Biochemist: The target is a small secreted protein from Dothideomycetes fungi. Where does the binder sit on it?

Target sequence: MHLSISAFAVLSLSSLITAQTCDTSNNTLYLTAPALVTTPQNTSTIQCWRLRNPFLISTTAGITGSRALNLGNVTDLSYVVQPPRFEGGLHNAPVPQIVQLLAGLAHITLPQDPSRELWLYGGKGGLLFAADLTGEGHVTTYPSDQETVTITAPFEGGVIPEYEVINEGPCTGRQTFV

Starting minibinder sequence: MEAFLKKLLKKYGFKSFSELIEKFMSGDFPELEKDLIDYFKNHASLGDYSDEEILEIIKKIFKSFFREYLN

Structure prediction before any mutation:
Amino acid sequence: MHLSISAFAVLSLSSLITAQTCDTSNNTLYLTAPALVTTPQNTSTIQCWRLRNPFLISTTAGITGSRALNLGNVTDLSYVVQPPRFEGGLHNAPVPQIVQLLAGLAHITLPQDPSRELWLYGGKGGLLFAADLTGEGHVTTYPSDQETVTITAPFEGGVIPEYEVINEGPCTGRQTFV
Amino acid sequence: MEAFLKKLLKKYGFKSFSELIEKFMSGDFPELEKDLIDYFKNHASLGDYSDEEILEIIKKIFKSFFREYLN
Repeated sequence: MHLSISAFAVLSLSSLITAQTCDTSNNTLYLTAPALVTTPQNTSTIQCWRLRNPFLISTTAGITGSRALNLGNVTDLSYVVQPPRFEGGLHNAPVPQIVQLLAGLAHITLPQDPSRELWLYGGKGGLLFAADLTGEGHVTTYPSDQETVTITAPFEGGVIPEYEVINEGPCTGRQTFV
Repeated sequence: MEAFLKKLLKKYGFKSFSELIEKFMSGDFPELEKDLIDYFKNHASLGDYSDEEILEIIKKIFKSFFREYLN
């Protein structure tokens, strides 16, 4: 049985074991990220997702004490290097997947309304959940004079983590993933 | 982005996207910088960056994305 709330919230270090956190701390953090989704009208849209599971304080060696969130199982990981100014064209997400730009720049637009757009910048601003599997799709360009580097990670079995949509359009304000 | 920049042309009385971008890159227009920071805050996941960091990201984007407008 885990008993140590003080190790992570208020009290300094305690060797108590915590089975779950049961505190009133206002430091619970969630991951938010933009997502591409197919609407009932068979068009792509941009949403801001918040994953329902919060960050937890990890006990894993090497990252003990860090905030971590398990995003589920993935398969067919790819490391993708687009040349400068690559035009990705109109397409759908092939499978529900995590997309993380490590470097470079992506610009996503929606054909029916080009003012509805999303920029992904390598690093913290580069996380996307791509799940617009059908319908009209989205347009991606990579308008950088340098290569854009991306990791893509399909969700195993297409199983997306539980989420809520906190707004239509891109995520705004402070992000909680760092 | 294009529609937003057209609104800025009207707001500031600039004659072209080239002029808008040149004025932005000059650093002499704090209100324009704020407008662009707000635009990118609403269209990118940059909320964990400071306004200064966002401004530098926008400068990189404009150098890359709008090169044809910088002449």

Structural biologist: It lies against the target strand carrying E117, W119 and Y121, and reaches loops bearing R85, D145 and R174. All structures and binding effects here are computed from modelled interfaces, not measured. Each round is compared with the baseline, the best design so far.

Biochemist: What comes of H to N at position 43 with I to V at position 61?

Structural biologist: Predicted binding is greatly reduced. Binder H43, in helix 3, rests against target E117 and shares a backbone hydrogen bond with W119. Binder I61, in helix 4, contacts target L105 and W119. Smaller side chains may lose packing, but the variant cannot be placed reliably, and neither substitution is isolated.

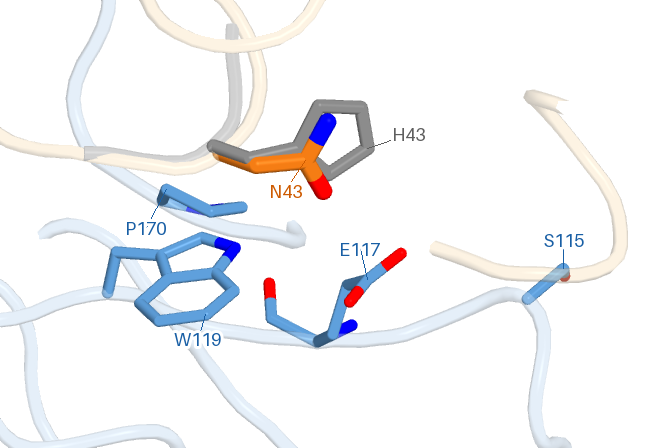
H to N at position 43, with the old side chain gray, the new one orange, and target S115, E117, W119 and P170 blue. Here and below, any dashes link polar atoms that lie close in one sampled model; the text follows the consensus of the predictions, so the two can differ.

Biochemist: And Y to S at position 49?

Structural biologist: Predicted affinity falls. This loop tyrosine lies against target K124. Serine may be too short to replace the ring, though its placement is uncertain.

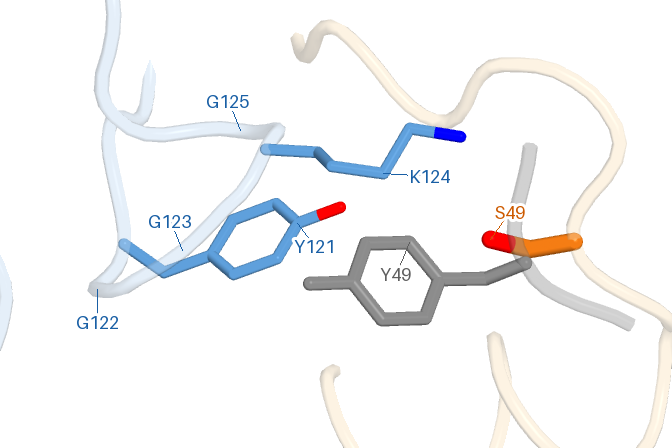
Y to S at position 49, with target Y121, K124 and G125.

Biochemist: What about S to N at position 16 with L to I at position 46?

Structural biologist: The pair is predicted to impair binding. Both sit in binder loops: S16 has no consistent partner, and L46 only grazes target Y121 and G125. With no dependable model of the variant, those contacts leave the loss unexplained.

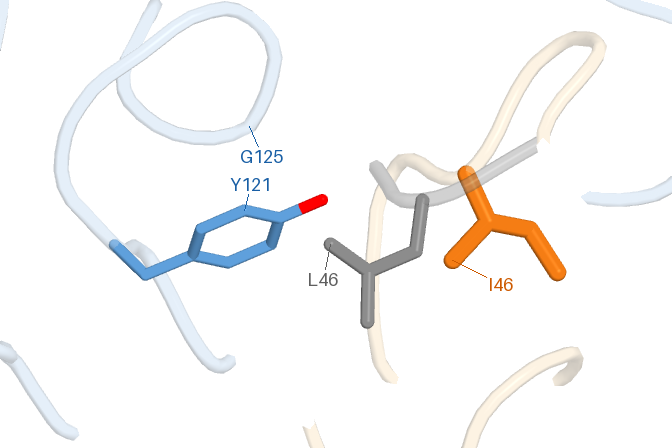
L to I at position 46, with target Y121 and G125.

Biochemist: How does M to N at position 1 fare?

Structural biologist: Predicted affinity falls sharply. The methionine leans on target W119 while its backbone hydrogen-bonds to E117. The new arrangement is unresolved, but a short polar amide probably covers tryptophan poorly.

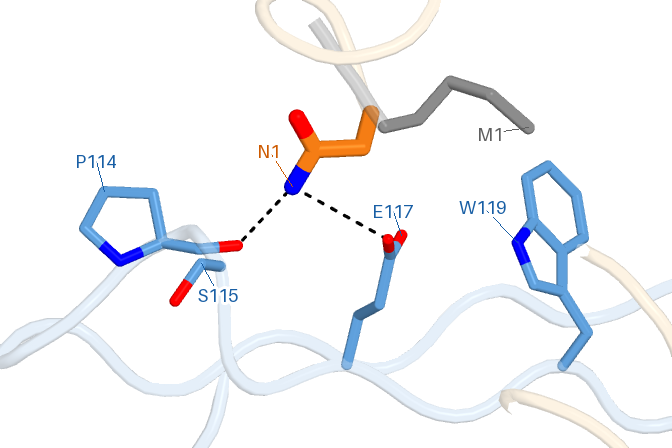
M to N at position 1, with target S115, E117 and W119.

Biochemist: And N to F at position 42?

Structural biologist: The predicted effect is negative. This helix 3 asparagine only brushes target P170 and T172. The variant has no trustworthy placement, so the cause is unclear.

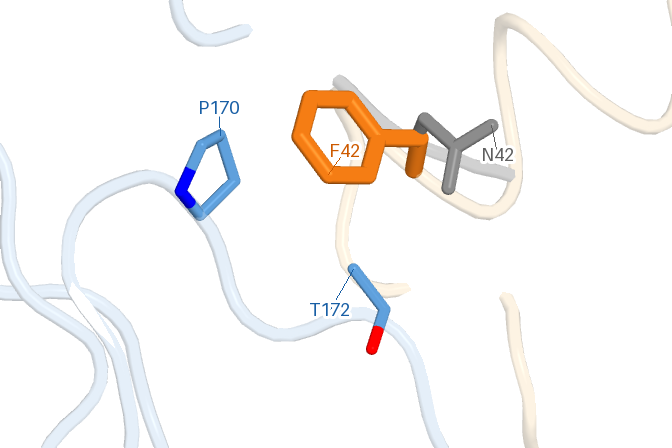
N to F at position 42, with target P170 and T172.

Biochemist: What does M to E at position 1 do?

Structural biologist: It is predicted to impair binding severely. Its contacts are uncertain, although glutamate could repel target E117. Since neutral asparagine also fares badly, losing methionine's nonpolar contact with target W119 is the likelier shared cause.

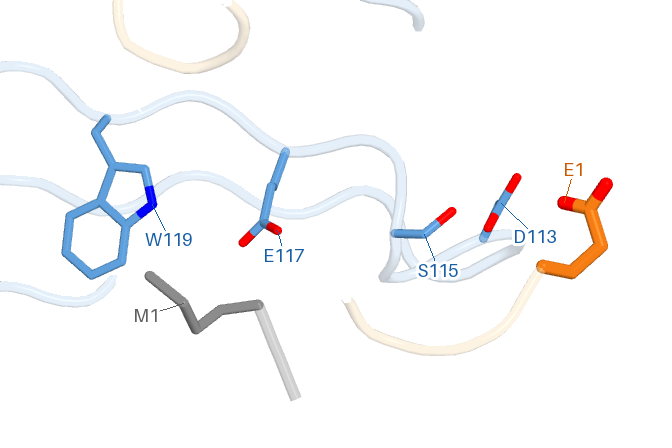
M to E at position 1, overlaid on the baseline pose, with target D113, E117 and W119.

Biochemist: What about G to E at position 47 with F to Y at position 65?

Structural biologist: Predicted binding is much reduced. The loop glycine skims target G173, R174 and Q175, while the helix 4 phenylalanine sits against target W119 and P143. Glutamate might strain the loop, or the hydroxyl might suit that nonpolar patch poorly. No reliable structure settles it.

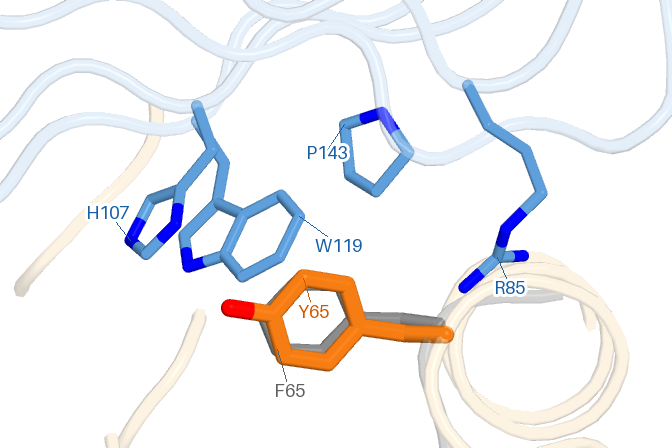
F to Y at position 65, with target R85, H107, W119 and P143.

Biochemist: And G to E at position 47 with K to V at position 60?

Structural biologist: Predicted affinity falls. Binder K60, in helix 4, has only marginal contact with target Y121, and the variant's geometry is uncertain. Glutamate at 47 is common to both losses, making it suspect, but it never appears alone.

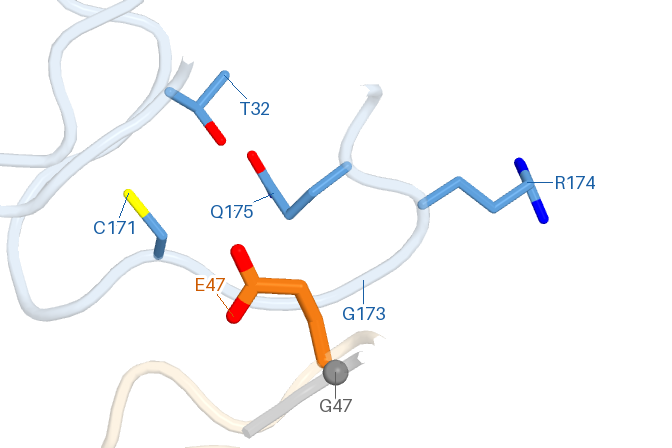
G to E at position 47, with target G173, R174 and Q175.

Biochemist: How about H to Y at position 43?

Structural biologist: The predicted effect is strongly negative. Tyrosine cannot be positioned with confidence. Both larger and smaller replacements accompany steep losses, suggesting that histidine's fit against target E117 supports the backbone bond to W119.

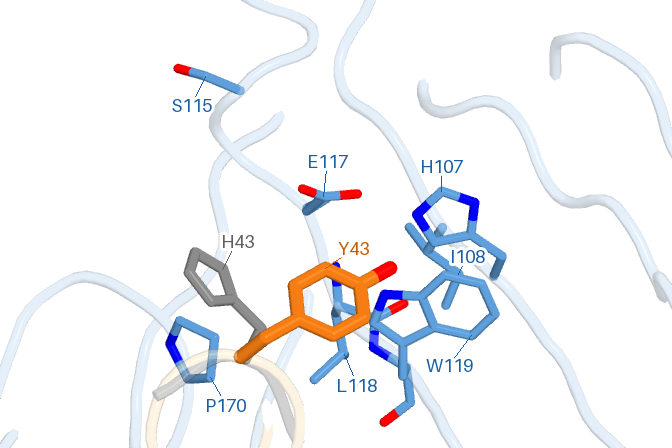
H to Y at position 43, overlaid on the baseline pose, with target E117, L118 and W119.

Biochemist: What happens with K to E at position 41 and F to L at position 65?

Structural biologist: Predicted affinity rises greatly, and both enter the baseline. The helix 3 lysine hardly reaches target C171 and T172. Glutamate instead settles against target G173 and R174, with a backbone hydrogen bond to the first and a salt bridge to the second. Leucine keeps phenylalanine's contacts with target W119 and P143.

Elsewhere, binder Y39 and S45 gain hydrogen bonds to target W119 and Y121 respectively, while binder D48 loses its salt bridge to target R174. Offering that arginine an opposite charge plausibly helps, but the two substitutions' effects cannot be separated.

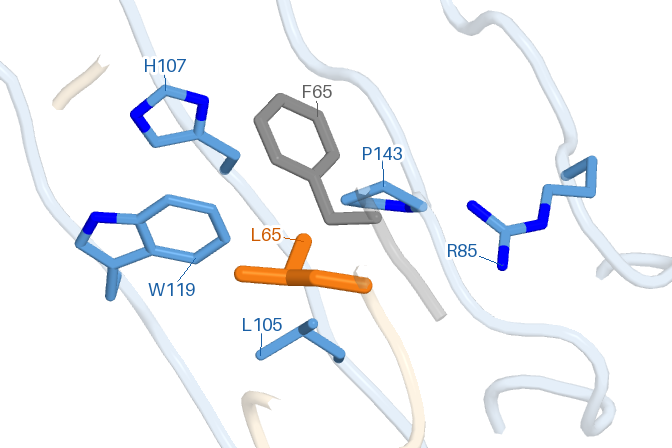
F to L at position 65, with target L105, W119 and P143.

Biochemist: And I to Y at position 37 with S to I at position 50?

Structural biologist: Predicted binding is reduced. These positions, in helix 3 and the following loop, merely graze target R174 before and after. Binder D48 gains a salt bridge to target K124, but binder E41, S45 and L46 lose packing against target R174, V178 and Y121 respectively. That rearrangement may be the cost.

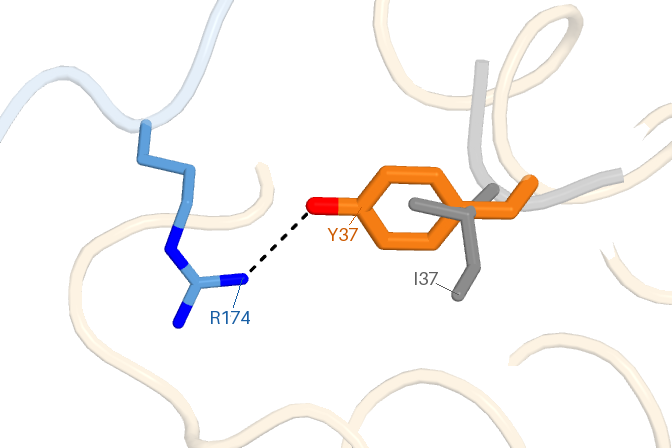
I to Y at position 37, with target R174.

Biochemist: What about I to L at position 54?

Structural biologist: Predicted affinity falls steeply. In the baseline, this helix 4 isoleucine presses against target R174, whereas leucine finds no lasting contact. Despite new contacts elsewhere, the hydrogen bonds from binder Y39 and S45 to target W119 and Y121 disappear. Isoleucine's branching near the backbone may brace the arginine and the surrounding interface.

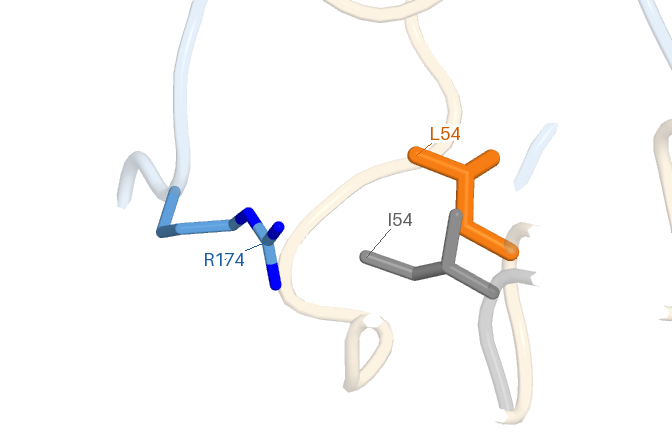
I to L at position 54, with target R174.

Biochemist: How does I to Q at position 61 fare?

Structural biologist: It is predicted to improve binding and is carried forward. Isoleucine contacts target L105, while glutamine lies against target Y121. Binder F62 now covers target L105 and W119, and binder S64 hydrogen-bonds to the backbone of target P143. Glutamine may suit the partly polar tyrosine while letting its neighbour fill the hydrophobic patch.

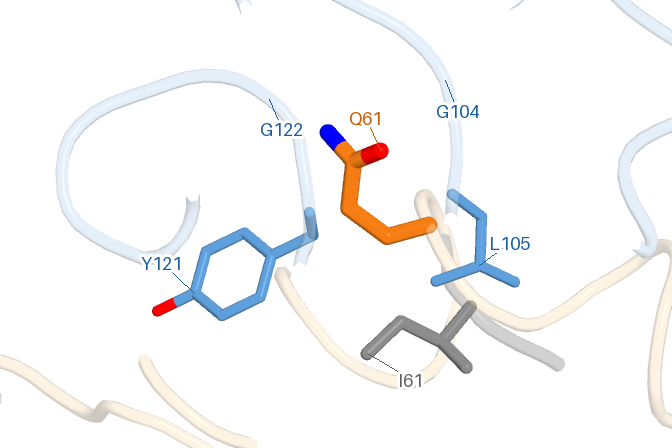
I to Q at position 61, with target L105 and Y121.

Biochemist: And S to D at position 45 with F to Y at position 62?

Structural biologist: Predicted binding is essentially unchanged, so the baseline stays. Aspartate keeps the loop's backbone bond to target Y121 and trades contact with target V178 for F177. Tyrosine loses phenylalanine's hold on target L105 and W119, but binder L65 picks up L105. Gains and losses may cancel.

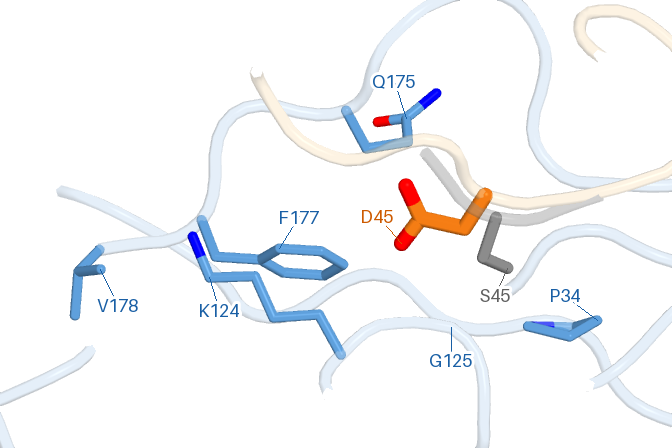
S to D at position 45, with target K124, F177 and V178.

Biochemist: What about S to D at position 64 with E to F at position 68?

Structural biologist: The predicted effect is positive, and both helix 4 substitutions join the baseline. Aspartate keeps serine's contacts with target R85, S144 and D145, exchanging a hydrogen bond to the P143 backbone for one to S144. It also sits near the like charge of target D145, and phenylalanine gives up glutamate's salt bridge to target R85, scarcely touching it.

The new bond, plus added packing of binder Y49 and F62 against target V178 and Y121 respectively, may outweigh those costs. Neither substitution can take sole credit.

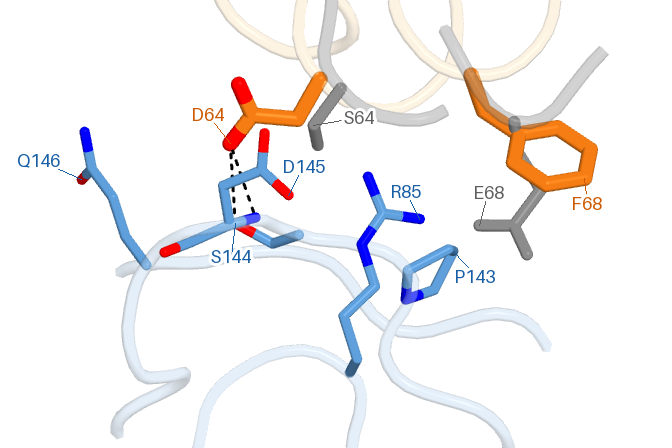
S to D at position 64 and E to F at position 68, with target R85, S144 and D145.

Biochemist: And D to H at position 64?

Structural biologist: Predicted binding is sharply reduced. Histidine still touches target S144 and D145 and adds a hydrogen bond to Q146, but the bonds to target R85, S144 and D145 vanish. Serine and aspartate both hydrogen-bond to this loop's backbone, so a small polar side chain probably fits better than a ring.

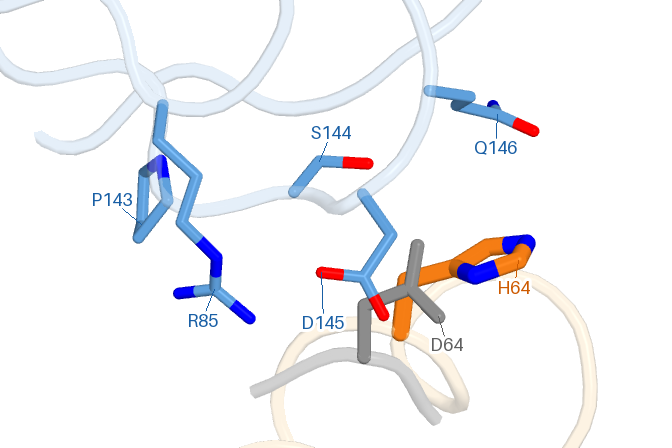
D to H at position 64, with target R85, S144, D145 and Q146.

Biochemist: Which design comes out best?

Structural biologist: The one carrying K to E at position 41, I to Q at 61, S to D at 64, F to L at 65 and E to F at 68. Its predicted binding is greatly improved over the start, and its interface is modelled with confidence.

Final sequence: MEAFLKKLLKKYGFKSFSELIEKFMSGDFPELEKDLIDYFENHASLGDYSDEEILEIIKKQFKDLFRFYLN

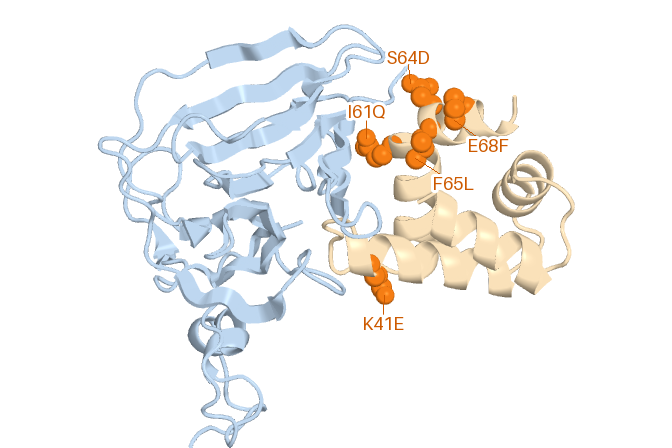
The final complex, with the target pale blue, the binder pale orange, and side chains that differ from the start as orange spheres.

Biochemist: So what does this target want from a binder?

Structural biologist: The predictions favor nonpolar cover for target W119, supplied by binder M1, F40, F62 and L65, with binder Y39 and H43 hydrogen-bonding along that strand. Target Y121 is served by binder I57 and Q61. Around target R174, they favor acids at binder positions 41 and 51 and isoleucine at 54. The target's S144 loop appears to suit a small hydrogen-bonding residue at binder position 64. Some of these preferences rest only on contacts or paired substitutions.

In the binder, the predictions argue against polar replacements at position 1, replacing H43, phenylalanine at 42, shrinking Y49 to serine, histidine at 64, and even the conservative change to leucine at 54.